Interviewer: What is the target, and where does the binder sit?

Designer: It is a DUF5615 domain-containing protein from Cyanobacteriota. The binder, an antibody Fv, is modelled against a partly helical surface near the target's C-terminus, where hydrophobic and acidic side chains lie together.

Interviewer: The target sequence is: MSVKLYMDEHIHRAITSGLRLRGIDVLTVQEDGYKGYPDPIILDRATELRRLLFSQDQDFLIESNRRQAQNIKFAGVIFARQSIVSIGQCIHDLEIIAKLGNYEEFINQV

The starting antibody is: VH: QVQLVQSGAEVKKPGASVKVSCKAFGYTFTDYFLHWVRQAPGQGLEWVGWILPVIGFINYAQKFQGRVTMTRDTSISTAYMELSRLRSDDTAVYYCARRSSSDLGLDIWGQGTMVTVSS VL: DIQMTQSPSSVSASVGDRVTIACRASESGGDLLNWYQQRPGKAPQLLIYAASNLQSGVPSRFSGSGSGTDFTLTINSLQPEDFATYYCQQLIYGQRTFGGGTKLEIK

Co-folded model of the target and the binder:
């Protein structure tokens, strides 16, 4: 199985590069042309692309929780606290999720 | 060869908690999602949630959100499910089940653990 | 709320018969529908995944079909060991929902 990722604009480029070196299909918000857009729009875009959104921004948790409460379909969100989870750990965990998981398992999850 | 072996039956009072264990044999525990499914006596199957043991990622059924905790100890290839604030309608057989590596089917099941909640 | 409706709730048939069990979802989750067999006193066993794919080791007399909201499990030439309860299960919105089950009794 494999899952494609959508990287929030504030994600360190080393994470994106490290994942690509490991064969993970990664698209950044900047590459997609959505730099600077509001969090709800970014989550909608991830959902359209069928990509899991990776973010270290707590505002995506707020938006995800709002959508769960309202039963609005959205792509899964993977959140990692920047102060706790290192760049290397992010690459490790995301590679595992992308290789072992399936997009359908993460829909409406945070 | 490949199997999941669960802890023994439990009898609990309402308001207590229960922790069921599930030990994996014959496969790489960390490479597979592990699910929990329960079955009340004479009733159908009900999904409780999953854990991805390698990183501890979890997903709970909405019905159990706030009462269930899924954990694991990768050093002994064992997953755990803890259900708190038990009530009589939590009486059920609790199964752990492995998700296939190539599809979304639950291909290997534990033998089940009976949890009885009674006053 | 996602609901899976199985029919019939029980069926009695003879060895050699063809049996069809239906499963209807309240919402479409595509082809993410599995079938499980549970013999009395045993854990469930996977029969069919993704609506129509036969799990390794499952006899070819079992087959699955359907998509969207309407699915069927068919057992051709029923055998004595097929006495069990059968469950469908849908994956949708990251949640798994089982049908109520169909008990198959062999005459």

How do they meet?

Designer: Every structure and outcome here is computed, so each verdict reflects a prediction and not a measurement. Numbering runs sequentially along each chain, and antibody residues are marked heavy or light. Heavy CDR-H1 and CDR-H2 cover the target's hydrophobic Ile96, Ile97, Leu100 and Phe106. Heavy Arg99 forms a salt bridge with target Glu105, while the light chain meets target Glu104 and Lys73.

Interviewer: The first round is light L91A. What happens?

Designer: Predicted affinity is lower, so the starting design remains the running best. Light Leu91, in CDR-L3, rests against target Glu104, whereas alanine makes no lasting contact. Heavy Leu104 also loses target Met1. The methyl side chain may be too small to support this part of the interface.

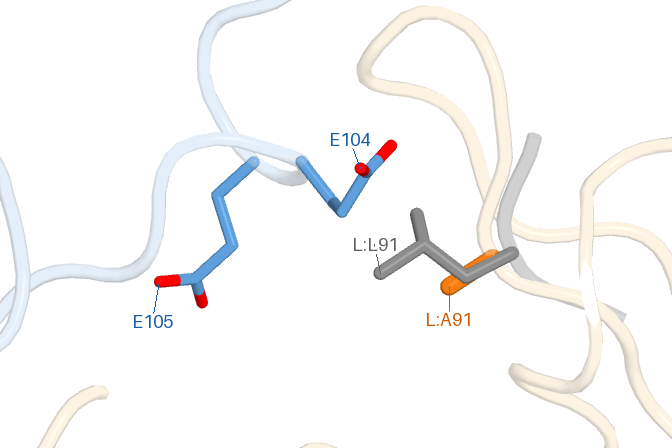
Light L91A is shown near target Glu104 and Glu105, with the old side chain gray, the new one orange and target residues blue. These views use one predicted model apiece and draw its polar contacts as dashes; some don't hold up in repeat predictions, and the text doesn't count them.

Interviewer: What about heavy D103H + light I92A + light G94S?

Designer: That is a large predicted loss, and none is kept. Light Ser94 adds a hydrogen bond to the backbone of target Ile107, but light Leu91 loses target Glu104. Heavy position 103 only grazes target Met1 either way, and light position 92 has no steady contact before or after. The contacts don't explain so large a drop.

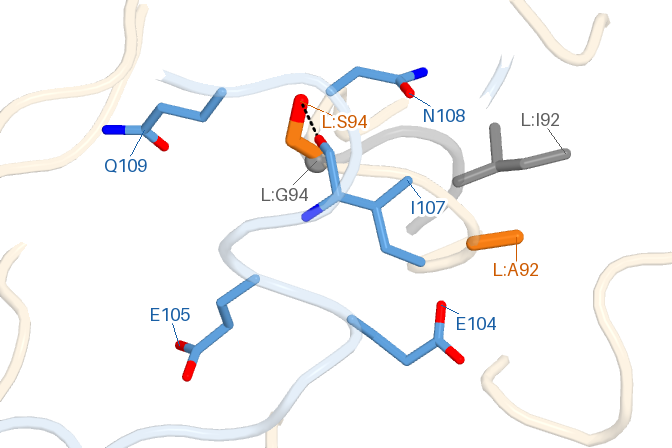
Light G94S and I92A are shown with target Glu104, Glu105, Ile107, Asn108 and Gln109.

Interviewer: And heavy V54A?

Designer: It scores above the start and becomes the running best. Alanine keeps this CDR-H2 position's contact with target Ile96, and neighbouring heavy Ile55 now reaches that residue too, although heavy Phe57 loses target Phe106. The smaller side chain probably lets the loop settle more snugly against the helix.

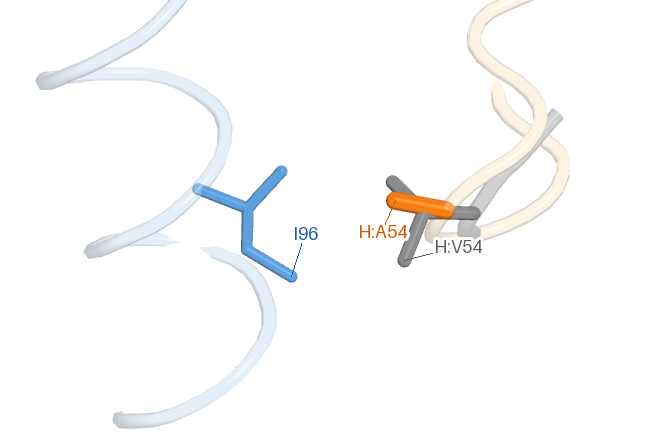
Heavy V54A is shown beside target Ile96.

Interviewer: How does light L32K fare?

Designer: Predicted affinity is about the same, so leucine stays. Both side chains lie against target Glu104 from CDR-L1. Lysine could in principle pair with that acid, but no salt bridge appears.

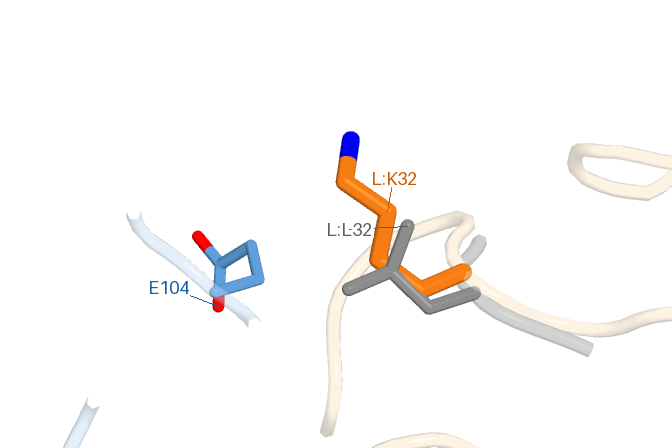
Light L32K is shown beside target Glu104.

Interviewer: What comes of heavy I55V + light G94S?

Designer: The pair scores level with the running best and is set aside. The shorter heavy Val55 keeps target Asp93 and Ile96 but loses Ile97. Where glycine only skims the target, light Ser94 contacts target Glu105 and Phe106 and hydrogen-bonds to Gln109 and the backbones of Glu104 and Ile107. The effects might cancel, or both might be small.

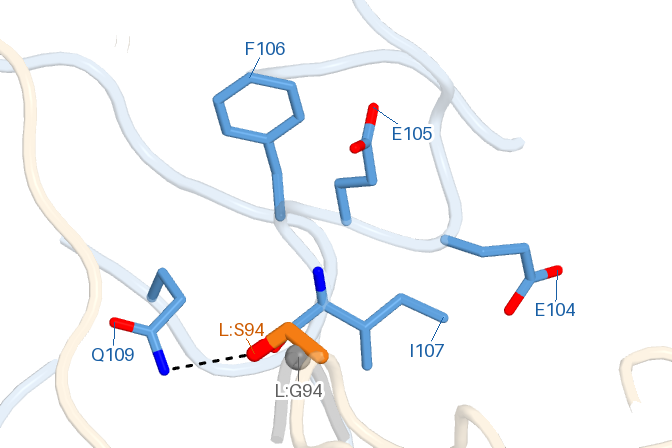
Light G94S is shown with target Glu104, Glu105, Phe106, Ile107 and Gln109.

Interviewer: And light G94S alone?

Designer: There is no appreciable predicted change, so glycine stays. Serine again meets target Glu105 and Phe106 and bonds to the Ile107 backbone. However, heavy Phe33 loses target Phe106 and light Leu91 loses target Glu104, so the new contacts seem to come at the expense of others.

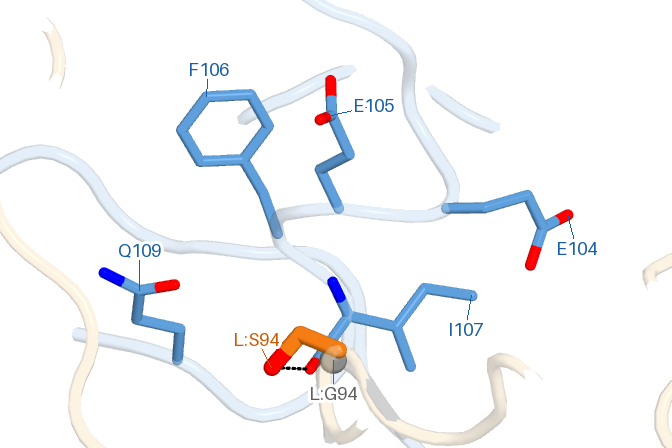
Light G94S is shown among target residues Glu104 to Ile107 and Gln109.

Interviewer: What does light G94M do?

Designer: It is predicted to destabilize the complex greatly and is dropped. Methionine reaches target Gln68, Asn108 and Gln109, and light Arg96 gains a salt bridge with target Glu105. But heavy Phe33, heavy Leu104 and light Leu91 lose target Phe106, Glu105 and Glu104, respectively. Since serine is tolerated, the longer side chain may be shifting the antibody on the site.

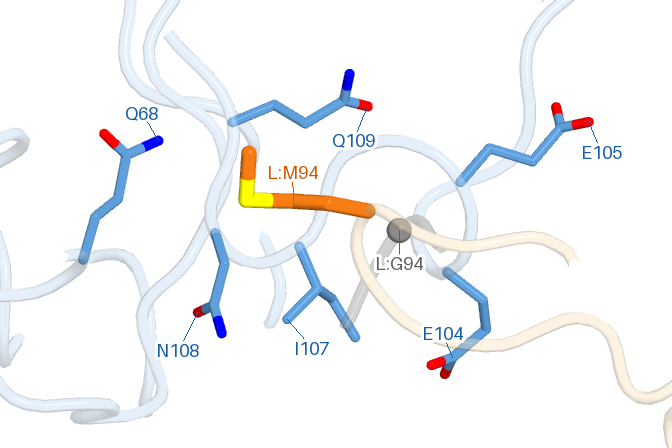
Light G94M is shown with target Gln68, Glu104, Glu105, Ile107, Asn108 and Gln109.

Interviewer: What about heavy P53V + light Y93D?

Designer: That is a predicted gain, and both join heavy Ala54 in the running best. Light Tyr93 touches target Lys73, Asn108 and Gln109; aspartate instead forms a salt bridge with Lys73 and contacts Ile107. Heavy position 53 has no steady contact either way, but adjacent heavy Leu52 gains target Ile97 and Leu100, perhaps because removing proline relaxes the loop. Light Gly94 also gains a backbone hydrogen bond with target Glu104. Neither substitution can take the credit alone.

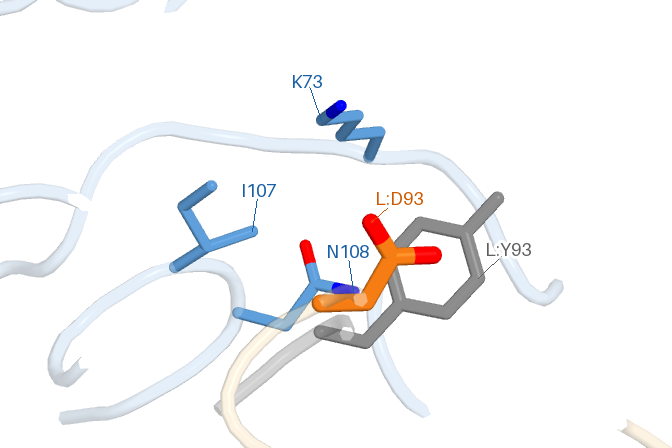
Light Y93D is shown with target Lys73, Ile107 and Asn108.

Interviewer: How does heavy S102D + heavy D103H + light G94S fare?

Designer: It scores below the running best, which stands. Both CDR-H3 positions lose their faint contact with target Met1, and heavy Arg99 leaves that residue too. Light Ser94 adds its bond to the target Ile107 backbone, while heavy Phe33 loses target Phe106 and light Leu91 loses target Glu104. Serine alone is neutral in the earlier round, so the CDR-H3 changes are plausible suspects.

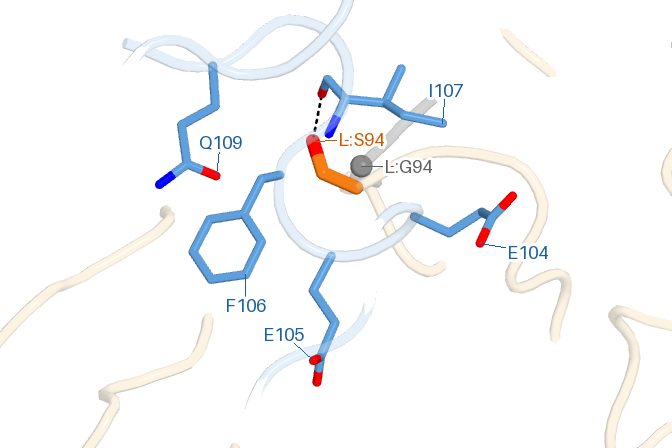
Light G94S is shown near target Glu104, Glu105, Phe106, Ile107 and Gln109.

Interviewer: And heavy F33Y + heavy N59T + light D93Y?

Designer: That design is far less likely to bind, by the model, and is discarded. In CDR-H1, heavy Tyr33 hydrogen-bonds to target Glu105 but gives up phenylalanine's contacts with target Leu100 and Phe106. Heavy Thr59 still touches target Gln109 but lacks asparagine's hydrogen bond, and light Tyr93 forfeits the salt bridge to target Lys73. A hydroxyl may suit the hydrophobic patch poorly, though any of these changes could contribute.

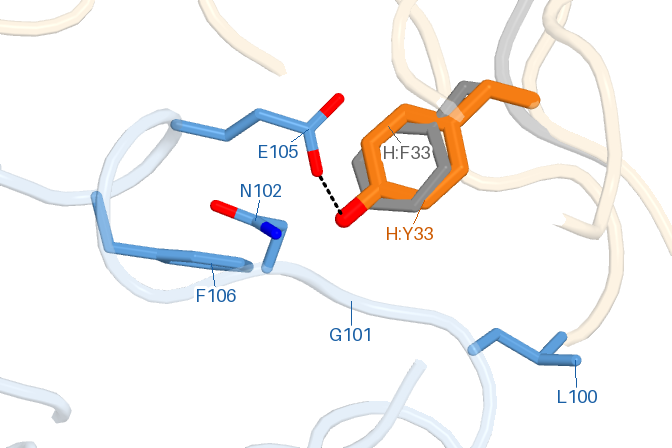
Heavy F33Y is shown with target Leu100, Gly101, Asn102, Glu105 and Phe106.

Interviewer: What comes of heavy L52Y + heavy L104Q + light G94L?

Designer: Predicted affinity is much lower, and the running best holds. Beforehand, heavy Leu52 covers target Ile96, Ile97 and Leu100, heavy Leu104 meets target Met1, Asn102 and Glu105, and light Gly94 bonds to the target Glu104 backbone. The model cannot place the variant reliably, so its contacts are unknown. Crowding by the bulkier tyrosine and leucine is only a guess.

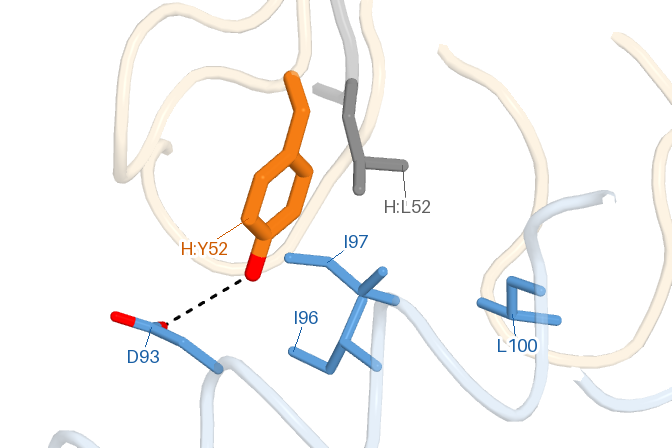
Heavy L52Y is shown with target Asp93, Ile96, Ile97 and Leu100.

Interviewer: What about heavy F57R + light L91N + light G94S?

Designer: The combination is predicted to stabilize the complex, and all three enter the running best. Heavy Phe57 leans on target Ile78 and Ile97; arginine instead lies against target Phe106 and hydrogen-bonds to Gln109 and the Val77 backbone. The backbone of heavy Ile58 also bonds to target Gln109, while heavy Asn59 stops doing so. Light Ser94 keeps the bond to target Glu104 and adds Glu105, Phe106 and the Ile107 backbone. Against that, light Asn91 only brushes target Glu104, and light Asp93 loses its salt bridge. Arginine's reach may help, but this round doesn't isolate it.

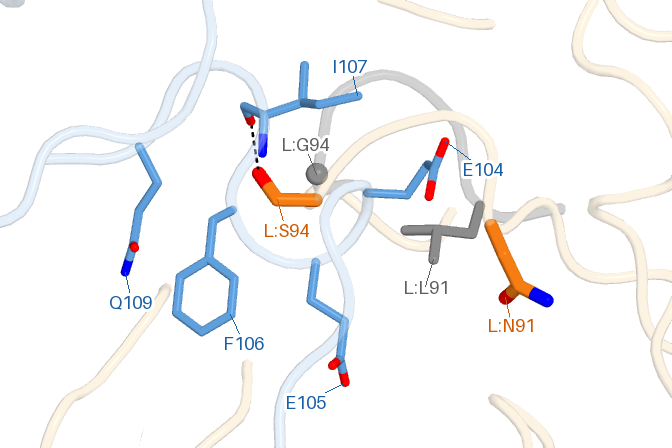
Light G94S and L91N are shown with target Glu104, Glu105, Phe106, Ile107 and Gln109.

Interviewer: What does heavy R57N do?

Designer: It brings a large predicted loss, so arginine stays. Asparagine loses the hydrogen bonds to target Val77 and Gln109 and scarcely reaches Phe106. Heavy Ser101 also loses its backbone bond with target Met1. This single substitution suggests that polarity alone is insufficient here, and that arginine's length and guanidinium group matter.

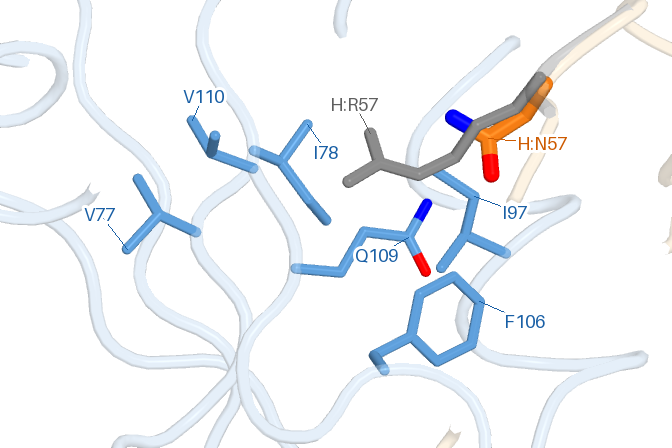
Heavy R57N is shown with target Val77, Ile78, Ile97, Phe106, Gln109 and Val110.

Interviewer: And heavy A54Y + heavy I58H?

Designer: Predicted affinity is lower, and neither is kept. Heavy Tyr54 retains target Ile96 and adds His92, but heavy His58 loses the backbone bond to target Gln109, and heavy Arg57 lets go of target Phe106 and Gln109. Either substitution might displace CDR-H2 enough to outweigh the added contact.

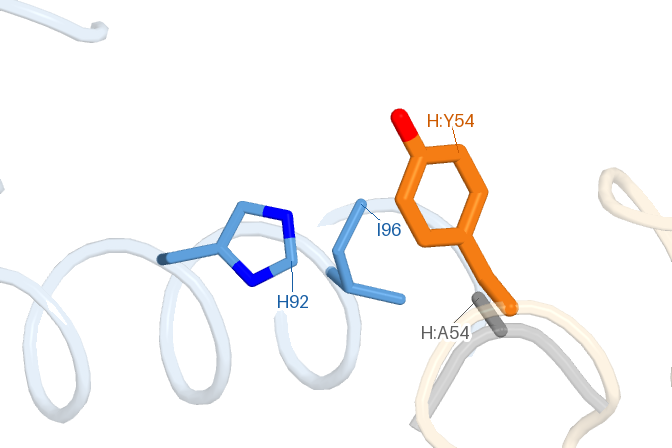
Heavy A54Y is shown with target His92 and Ile96.

Interviewer: How does heavy W50H + heavy N59H fare?

Designer: It scores far below the running best and is dropped. Heavy Trp50 lies against target Glu105 and Phe106, whereas histidine only grazes Glu105. Heavy His59 still meets target Gln109, but heavy Arg57 loses its bond there, and heavy Phe33 loses target Leu100 and Phe106. A new salt bridge from light Arg96 to target Glu105 doesn't compensate. Tryptophan's broad ring may brace the surrounding contacts, though it isn't changed alone.

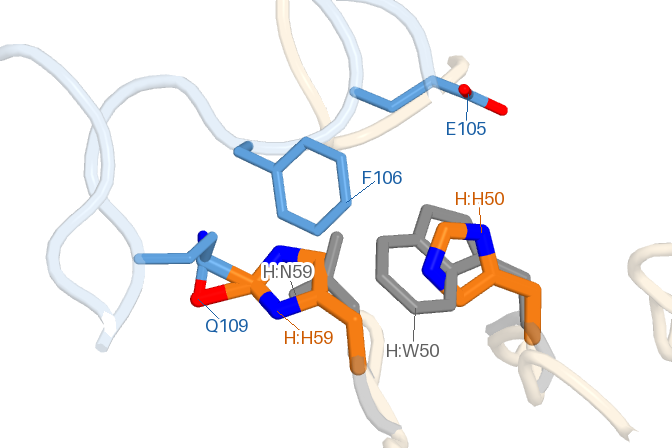
Heavy W50H and N59H are shown with target Glu105, Phe106 and Gln109.

Interviewer: Which design is best overall?

Designer: It carries heavy P53V + V54A + F57R and light L91N + Y93D + G94S. Its predicted affinity is far higher than the start's, and its interface is modelled with confidence.

Its sequence is: VH: QVQLVQSGAEVKKPGASVKVSCKAFGYTFTDYFLHWVRQAPGQGLEWVGWILVAIGRINYAQKFQGRVTMTRDTSISTAYMELSRLRSDDTAVYYCARRSSSDLGLDIWGQGTMVTVSS VL: DIQMTQSPSSVSASVGDRVTIACRASESGGDLLNWYQQRPGKAPQLLIYAASNLQSGVPSRFSGSGSGTDFTLTINSLQPEDFATYYCQQNIDSQRTFGGGTKLEIK

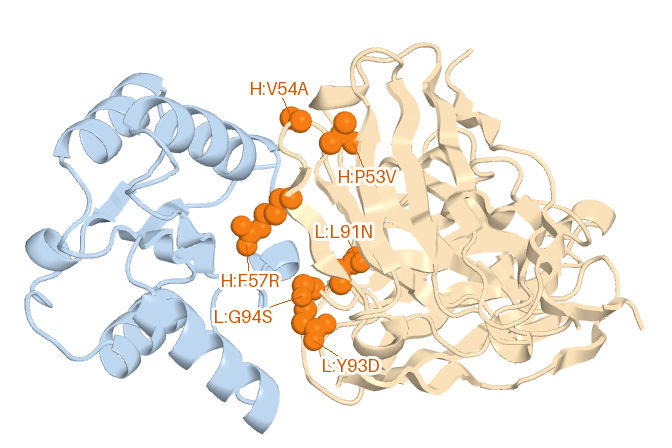
The final complex is shown with the target pale blue, the binder pale orange and side chains that differ from the start as orange spheres.

Interviewer: So what does this target want from a binder?

Designer: The predictions favor hydrophobic cover over target Ile96, Ile97, Leu100 and Phe106, supplied by heavy Phe33, Trp50, Leu52 and Ile55, with a small residue at heavy 54. Around that patch they favor polar contacts: heavy Arg57 reaching target Val77 and Gln109, heavy Arg99 pairing with target Glu105, and a small glycine or serine at light 94 following the target's backbone. Heavy Ala54 and Arg57 have support from single substitutions, while heavy Val53 and light Asn91, Asp93 and Ser94 come out ahead only in combinations.

The predictions disfavor bulk at light 94, alanine at light 91 and a short polar residue at heavy 57, as well as combinations that put more polar rings at heavy 33 or 50. An added hydrogen bond or salt bridge is not expected to help if the packing around target Phe106 is sacrificed for it.